# A nanobody against an archaeal YhbY protein

Let us begin with one glutamate. It sat in the N-terminal loop of our target, an archaeal YhbY family RNA-binding protein, and the starting nanobody surrounded it with hydrogen bonds.

Target: MIEISEIKVPRAIMEAAKSRDLQTTIRVGKGGLSESVMNEVNDQLGSRPLVKIKLNRGVAGEKYARLGIIAEIEEKTNSHAVFVRGNVAVLWRR

Starting nanobody: AVQLQASGGGFVQPGGSLRLSCAASGFTFSAFAMGWFRQAPGKEREFVSAISHRGLNTYYADSVKGRFTISRDNSKNTVYLQMNSLRAEDTATYYCAAEVFLRKFTVETIAYWGQGTQVTVSS

Here is the predicted structure of the unmutated complex.
Amino acid sequence: MIEISEIKVPRAIMEAAKSRDLQTTIRVGKGGLSESVMNEVNDQLGSRPLVKIKLNRGVAGEKYARLGIIAEIEEKTNSHAVFVRGNVAVLWRR
Amino acid sequence: AVQLQASGGGFVQPGGSLRLSCAASGFTFSAFAMGWFRQAPGKEREFVSAISHRGLNTYYADSVKGRFTISRDNSKNTVYLQMNSLRAEDTATYYCAAEVFLRKFTVETIAYWGQGTQVTVSS
Repeated sequence: MIEISEIKVPRAIMEAAKSRDLQTTIRVGKGGLSESVMNEVNDQLGSRPLVKIKLNRGVAGEKYARLGIIAEIEEKTNSHAVFVRGNVAVLWRR
Repeated sequence: AVQLQASGGGFVQPGGSLRLSCAASGFTFSAFAMGWFRQAPGKEREFVSAISHRGLNTYYADSVKGRFTISRDNSKNTVYLQMNSLRAEDTATYYCAAEVFLRKFTVETIAYWGQGTQVTVSS
């Protein structure tokens, strides 16, 4: 088995998620995943097809901790991380 | 420390059933796709089954489709493999495997391996 995913993502969404033109609009600081951060993610997903977030330095020191934070966001906002690179994730709500 | 503790193997007759469990600790379980590989003596380790990090999709090797069912319980950090209609060809050491979501699930890309549990199907 080669690639494992939660849902089938349209090609246009995948291409837009990787685009250099997609700007980060949410940053998660050392305060972590507060209720206000989650509300902001939800609000933006209600008005945008894709939401790009960045985990600022110090939020999670190692790779798997960062990915755990992203998985928590997915769960609590009912969205999907369709692109992840370093400290950046792009969320999509079908 | 990361641990993947596989259990549930044993001896069973052809047509029998076994349920494997893999208890995980030391990492954020819900961020990982989980799965099973198997290796018979003298053979290469091969993919058996996988389940996505939130459990919405499951994947099976053609040789086990319809007979094996993978599931996970993220509240217990555990993945399961229900093996029904077992055949002699299913005899192998079964290894639990973990890799982060959005990554390939292959022998070369797996981040964490369990120690394995032996399944022997024989008359």

That glutamate was target E6, held by the binder's CDR2, while CDR1 and CDR3 met the target helix carrying Y64 and L67. Numbering here is sequential, not an antibody scheme. Computation, not experiment, supplied every structure and every verdict on whether binding rose, fell or held. Each design was built on the best so far, the reference, and compared with it.

## F32Y+V100R+L102I

With F32Y+V100R+L102I, predicted binding was greatly reduced. Binder F32 had rested against target Y64, V100 against target Y64 and L67, and L102 against target V84. No reliable complex emerged, and no single mutation could be blamed.

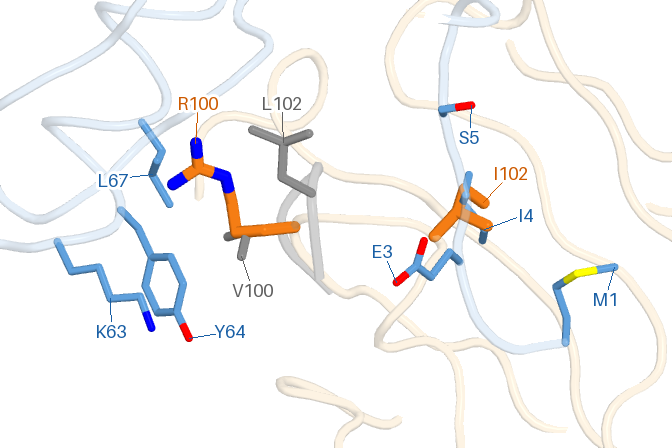
L102I and V100R overlaid on the earlier pose near target K63, Y64 and L67, with old side chains gray, new ones orange and target residues blue. These views use one predicted model apiece and draw its polar contacts as dashes; some don't hold up in repeat predictions, and the text doesn't count them.

## Y59P

Y59P improved predicted binding and became the reference. In CDR2, the tyrosine had touched target I4 and hydrogen-bonded to the S5 backbone. Proline gave up that bond but met both target I2 and I4. Perhaps this nonpolar fit outweighed the losses, which included binder N57's bond to the target E6 backbone.

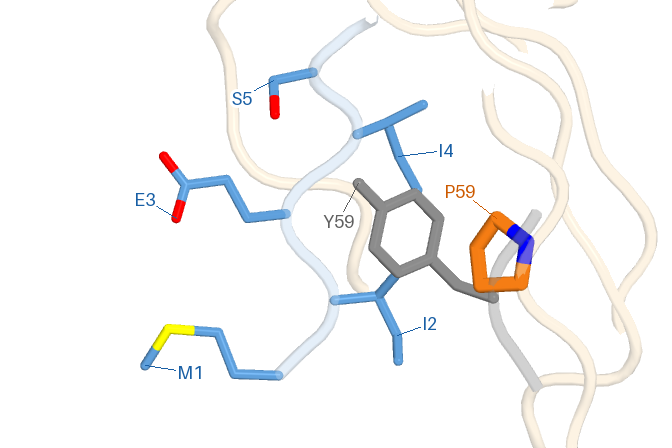
Y59P beside target I2, I4 and S5.

## V100Y

V100Y underperformed in silico. The compact CDR3 valine had lain against target Y64 and L67, whereas the tyrosine design could not be placed with confidence. The ring may have been hard to accommodate in this version of the loop.

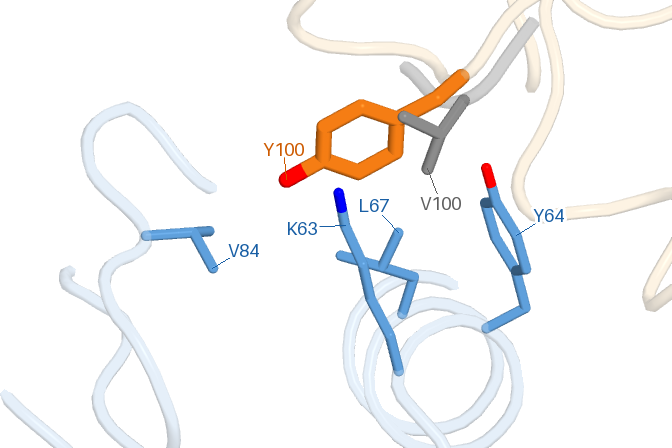
V100Y with target K63, Y64, L67 and V84.

## F32W

F32W was expected to reduce affinity. Either ring in CDR1 contacted target Y64, but binder A33 and A50 lost target I4, while binder S52 gained it. The larger indole may have shifted how the nanobody sat.

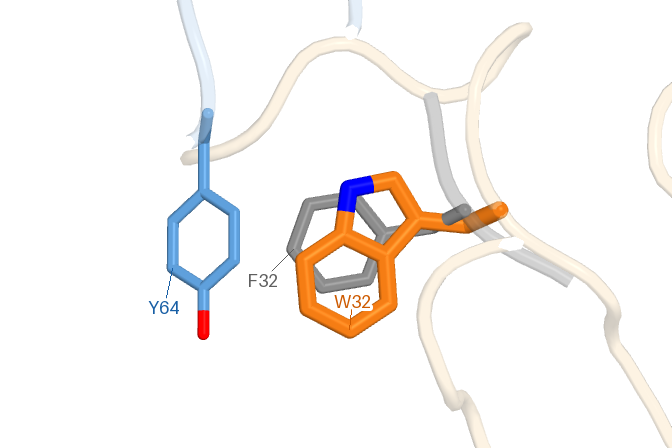
F32W next to target Y64.

## R54E

R54E sharply reduced predicted binding. The CDR2 arginine had formed a salt bridge with target E75 and leaned on E6 and E74. Glutamate, which left no dependable pose, was probably repelled by this acidic patch.

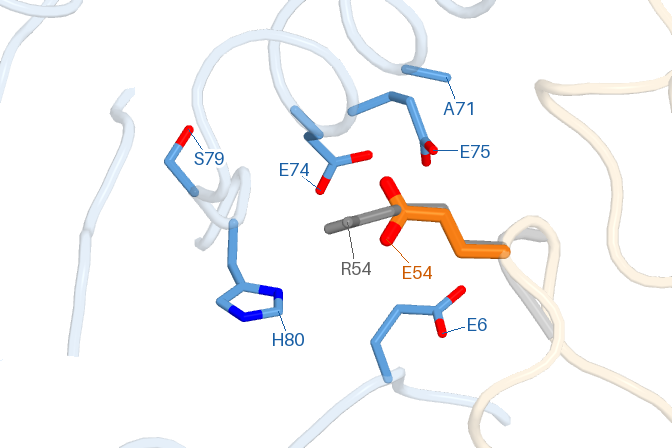
R54E overlaid on the earlier pose, with target E6, E74, E75 and S79.

## F101L

For F101L, predicted binding was reduced. The CDR3 phenylalanine had spanned target L67 and V84, and with leucine the binding mode became uncertain. Both are hydrophobic, so the ring's reach or flat shape may have mattered.

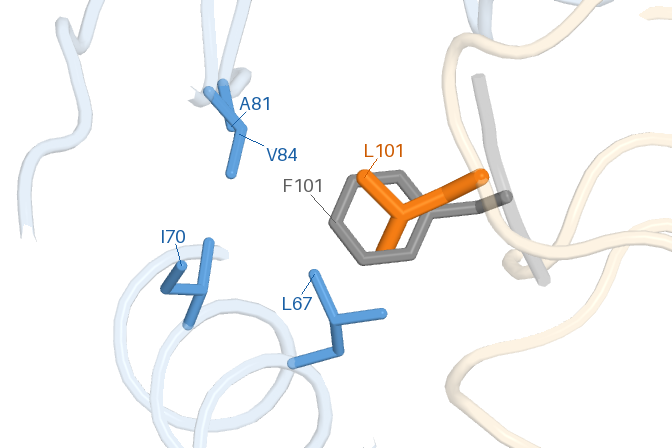
F101L among target L67, I70, A81 and V84.

## T28W

The T28W design underperformed in silico. In CDR1, threonine had only grazed target Y64, A65 and G68. Tryptophan pressed against them and hydrogen-bonded to the Y64 backbone, but binder Y112 lost its contact with that tyrosine. A local gain apparently came at a cost elsewhere.

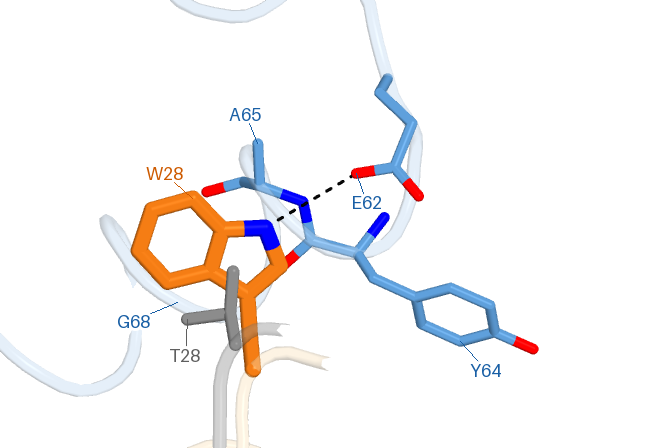
T28W beside target Y64, A65 and G68.

## I51M+N57L+T106W

I51M+N57L+T106W was expected to reduce affinity substantially. Binder I51 had brushed target I4, N57 had hydrogen-bonded to the target S5 backbone, and T106 had touched target M1. A leucine side chain cannot make that bond, but without a trustworthy complex or separate tests, the cause stayed open.

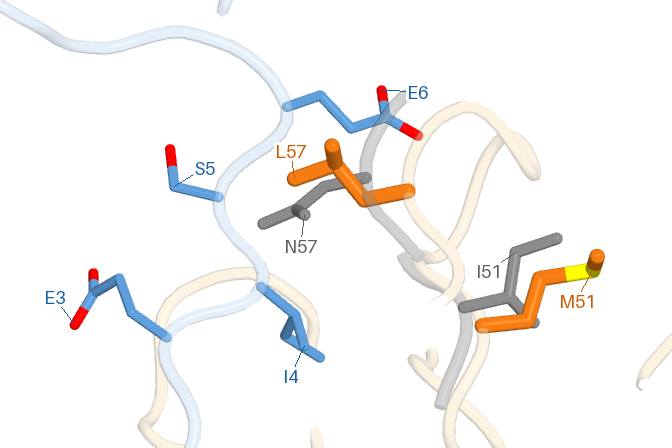
N57L and I51M near target I4, S5 and E6.

## L56Y

L56Y reduced predicted binding. Both residues lay against target E6 and hydrogen-bonded to it through their backbone, so the local contacts offered no explanation. Farther off, binder Y112 lost target Y64, which may have contributed.

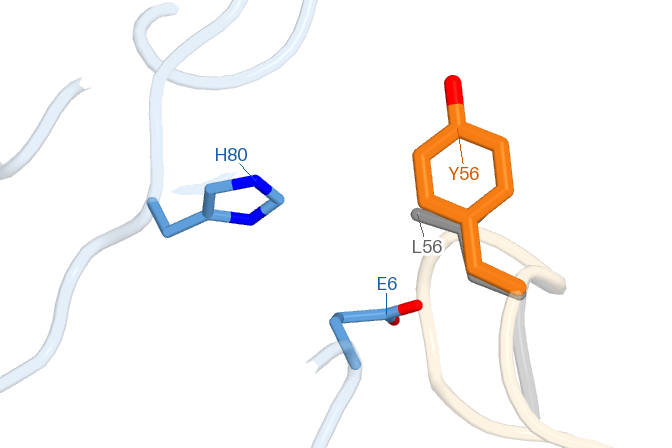
L56Y with target E6 and H80.

## H53Y+R103K+T106P

H53Y+R103K+T106P underperformed badly in silico. Binder H53 had hydrogen-bonded to target E6 and E74, R103 had sat near the like-charged target K63, and T106 had met target M1. No convincing pose remained. Losing the histidine's bonds was one possible cause, and a proline constraining CDR3 was another.

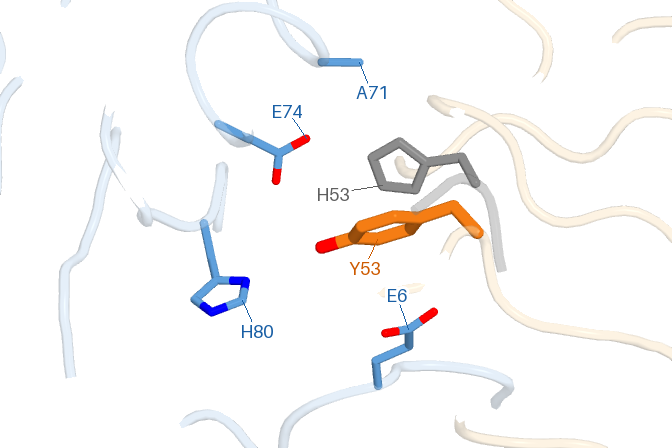
H53Y among target E6, A71, E74 and H80.

## S52K

With S52K, predicted binding fell steeply. The small CDR2 serine had hydrogen-bonded to target E6. We might expect lysine to suit a glutamate, yet the design found no reliable placement, suggesting too little room for a long side chain.

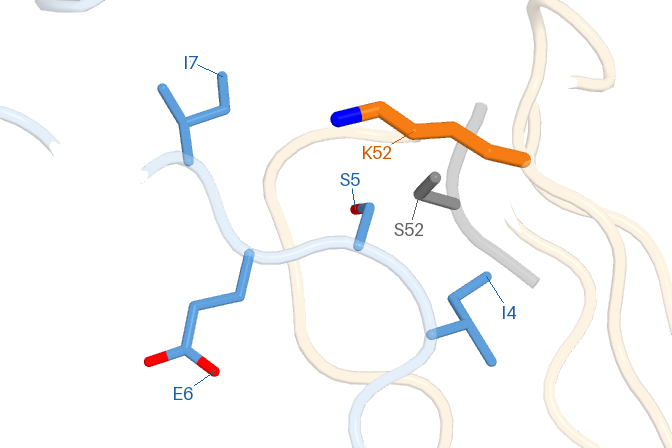
S52K beside target I4, S5, E6 and I7.

## N57Q

N57Q was expected to reduce affinity. Glutamine still touched target E6 but lost asparagine's hydrogen bond to the target S5 backbone. The extra methylene probably carried the amide out of position.

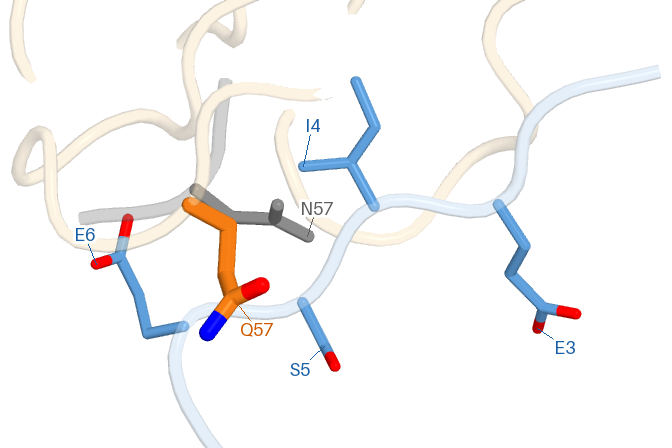
N57Q near target S5 and E6.

## P59Y+V100K+L102T

P59Y+V100K+L102T left predicted binding essentially unchanged, and the reference stood. Binder Y59 regained its bond to the target S5 backbone, and T102 kept contact with target V84. Binder K100 lay along target Y64 and L67 but brought its charge near target K63. Gains and costs may have cancelled.

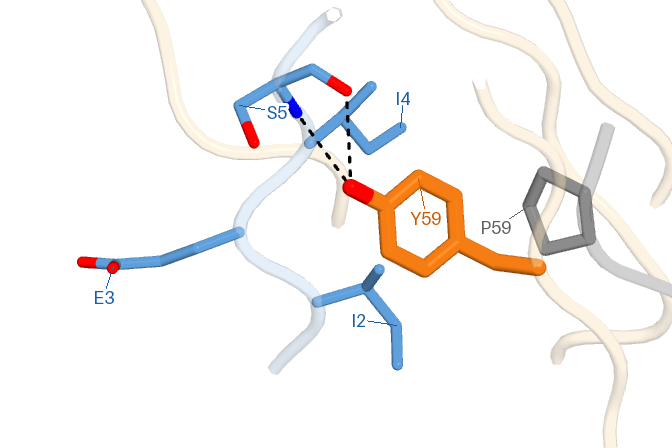
P59Y with target I2, I4 and S5.

## G55M

G55M underperformed in silico. Neither residue made much contact with target E6, so the interface did not explain the result. Glycine allows unusual backbone angles, which CDR2 may have needed.

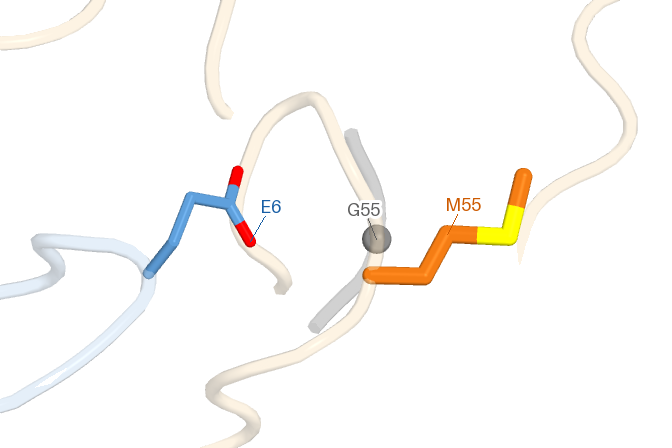
G55M near target E6.

## S30T

S30T was expected to enhance affinity, and it joined Y59P in the reference. Like serine, this CDR1 threonine only skimmed target G68 and A71. However, binder T28 now rested on target Y64, and binder R103 no longer sat close to the like-charged target K63, so the benefit may have been indirect.

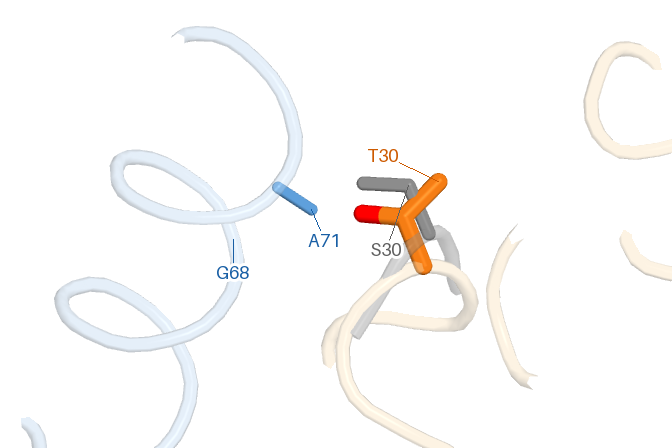
S30T beside target G68 and A71.

## V100Y, with T30 present

On the new reference, V100Y greatly reduced predicted binding. Tyrosine kept valine's contacts with target Y64 and L67, but binder T28, F101 and L102 lost target Y64, V84 and F83, respectively. Binder R103 also returned toward target K63. The ring seemed to fit at its neighbors' expense.

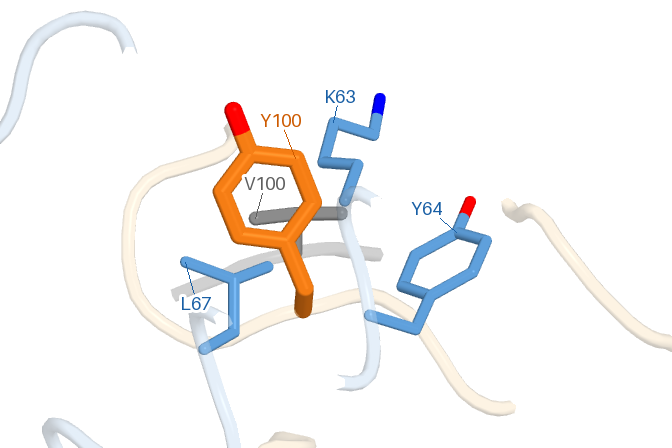
V100Y with target K63, Y64 and L67.

## S52E

S52E underperformed by a wide margin in silico. Glutamate put an acid where serine had hydrogen-bonded to target E6, and no credible complex resulted. Repulsion was plausible, but since lysine had also fared poorly, size offered the common explanation.

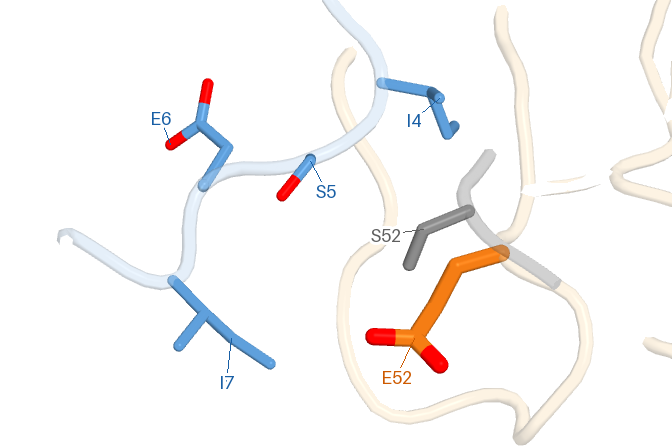
S52E beside target I4, S5, E6 and I7.

## P59Y+V100Y+L102T

P59Y+V100Y+L102T outperformed the reference in silico and replaced it. Binder Y59 recovered the bond to the target S5 backbone, and Y100 reached target K63 as well as Y64 and L67. Binder T102 traded target F83 for L67 while keeping V84.

Recall that V100Y alone had underperformed twice, and that proline had earlier beaten tyrosine at position 59. Perhaps the smaller T102 let CDR3 accommodate the ring, although no design isolated that effect.

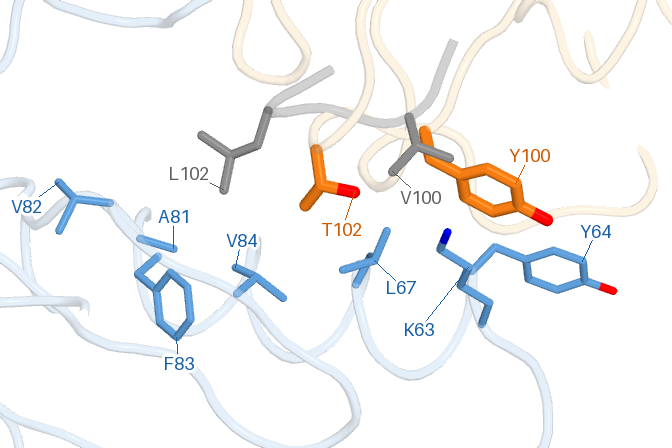
L102T and V100Y among target K63, Y64, L67, F83 and V84.

## T30S

T30S reduced predicted binding, so threonine stayed. Either residue made only glancing contact with target G68 and A71. The preference for threonine thus held in a second background, though these contacts did not explain it.

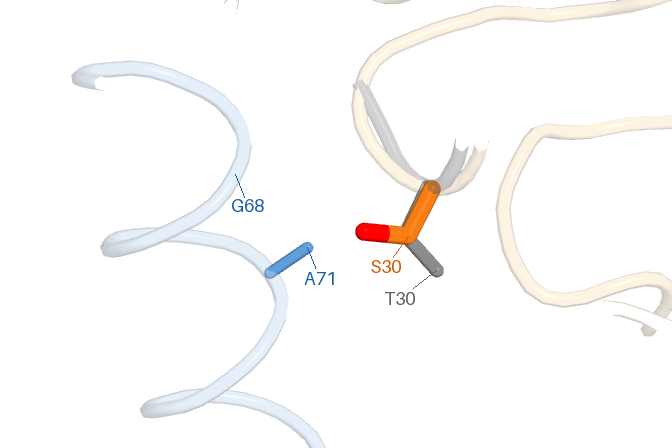
T30S beside target G68 and A71.

## The overall best design

The best design carried S30T+V100Y+L102T relative to the start, with position 59 back at tyrosine. Its predicted binding was greatly improved over the starting nanobody, and its interface was modelled with moderate confidence.

Final nanobody: AVQLQASGGGFVQPGGSLRLSCAASGFTFTAFAMGWFRQAPGKEREFVSAISHRGLNTYYADSVKGRFTISRDNSKNTVYLQMNSLRAEDTATYYCAAEYFTRKFTVETIAYWGQGTQVTVSS

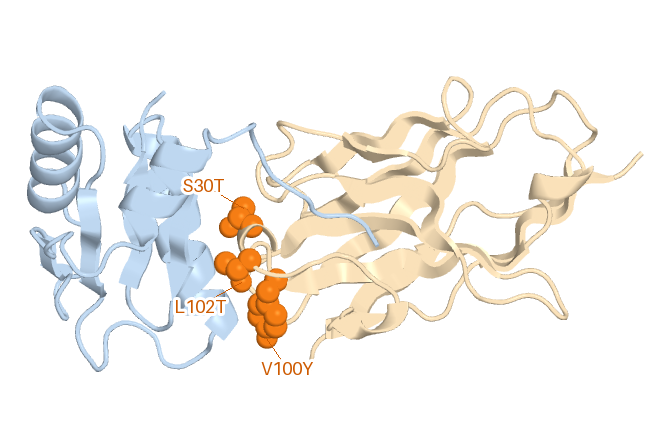
The whole final complex, with the target pale blue, the binder pale orange and side chains that differ from the start as orange spheres.

## What this target wanted from a binder

That brings us back to target E6. Around it, the predictions favored a CDR2 with a small hydroxyl at S52, a hydrogen-bonding H53, glycine at 55, leucine at 56 and the short amide of N57. They also favored a positive R54 facing target E75.

The nonpolar surfaces called for well-fitted hydrophobic side chains: binder Y59 or P59 over target I2 and I4, F32 against target Y64, and F101 against target L67. Binder F105, never varied, paired its backbone with that of target I2. Threonine was preferred at binder position 30, and Y100 was favored only in company with T102 and Y59.

The predictions argued against long, charged side chains at binder position 52, an acid at 54, leucine at 101 and extra bulk at 28, 32, 55 or 56. Above all, they favored choosing CDR3 side chains together, since the same residue could hurt alone and belong to the best combination.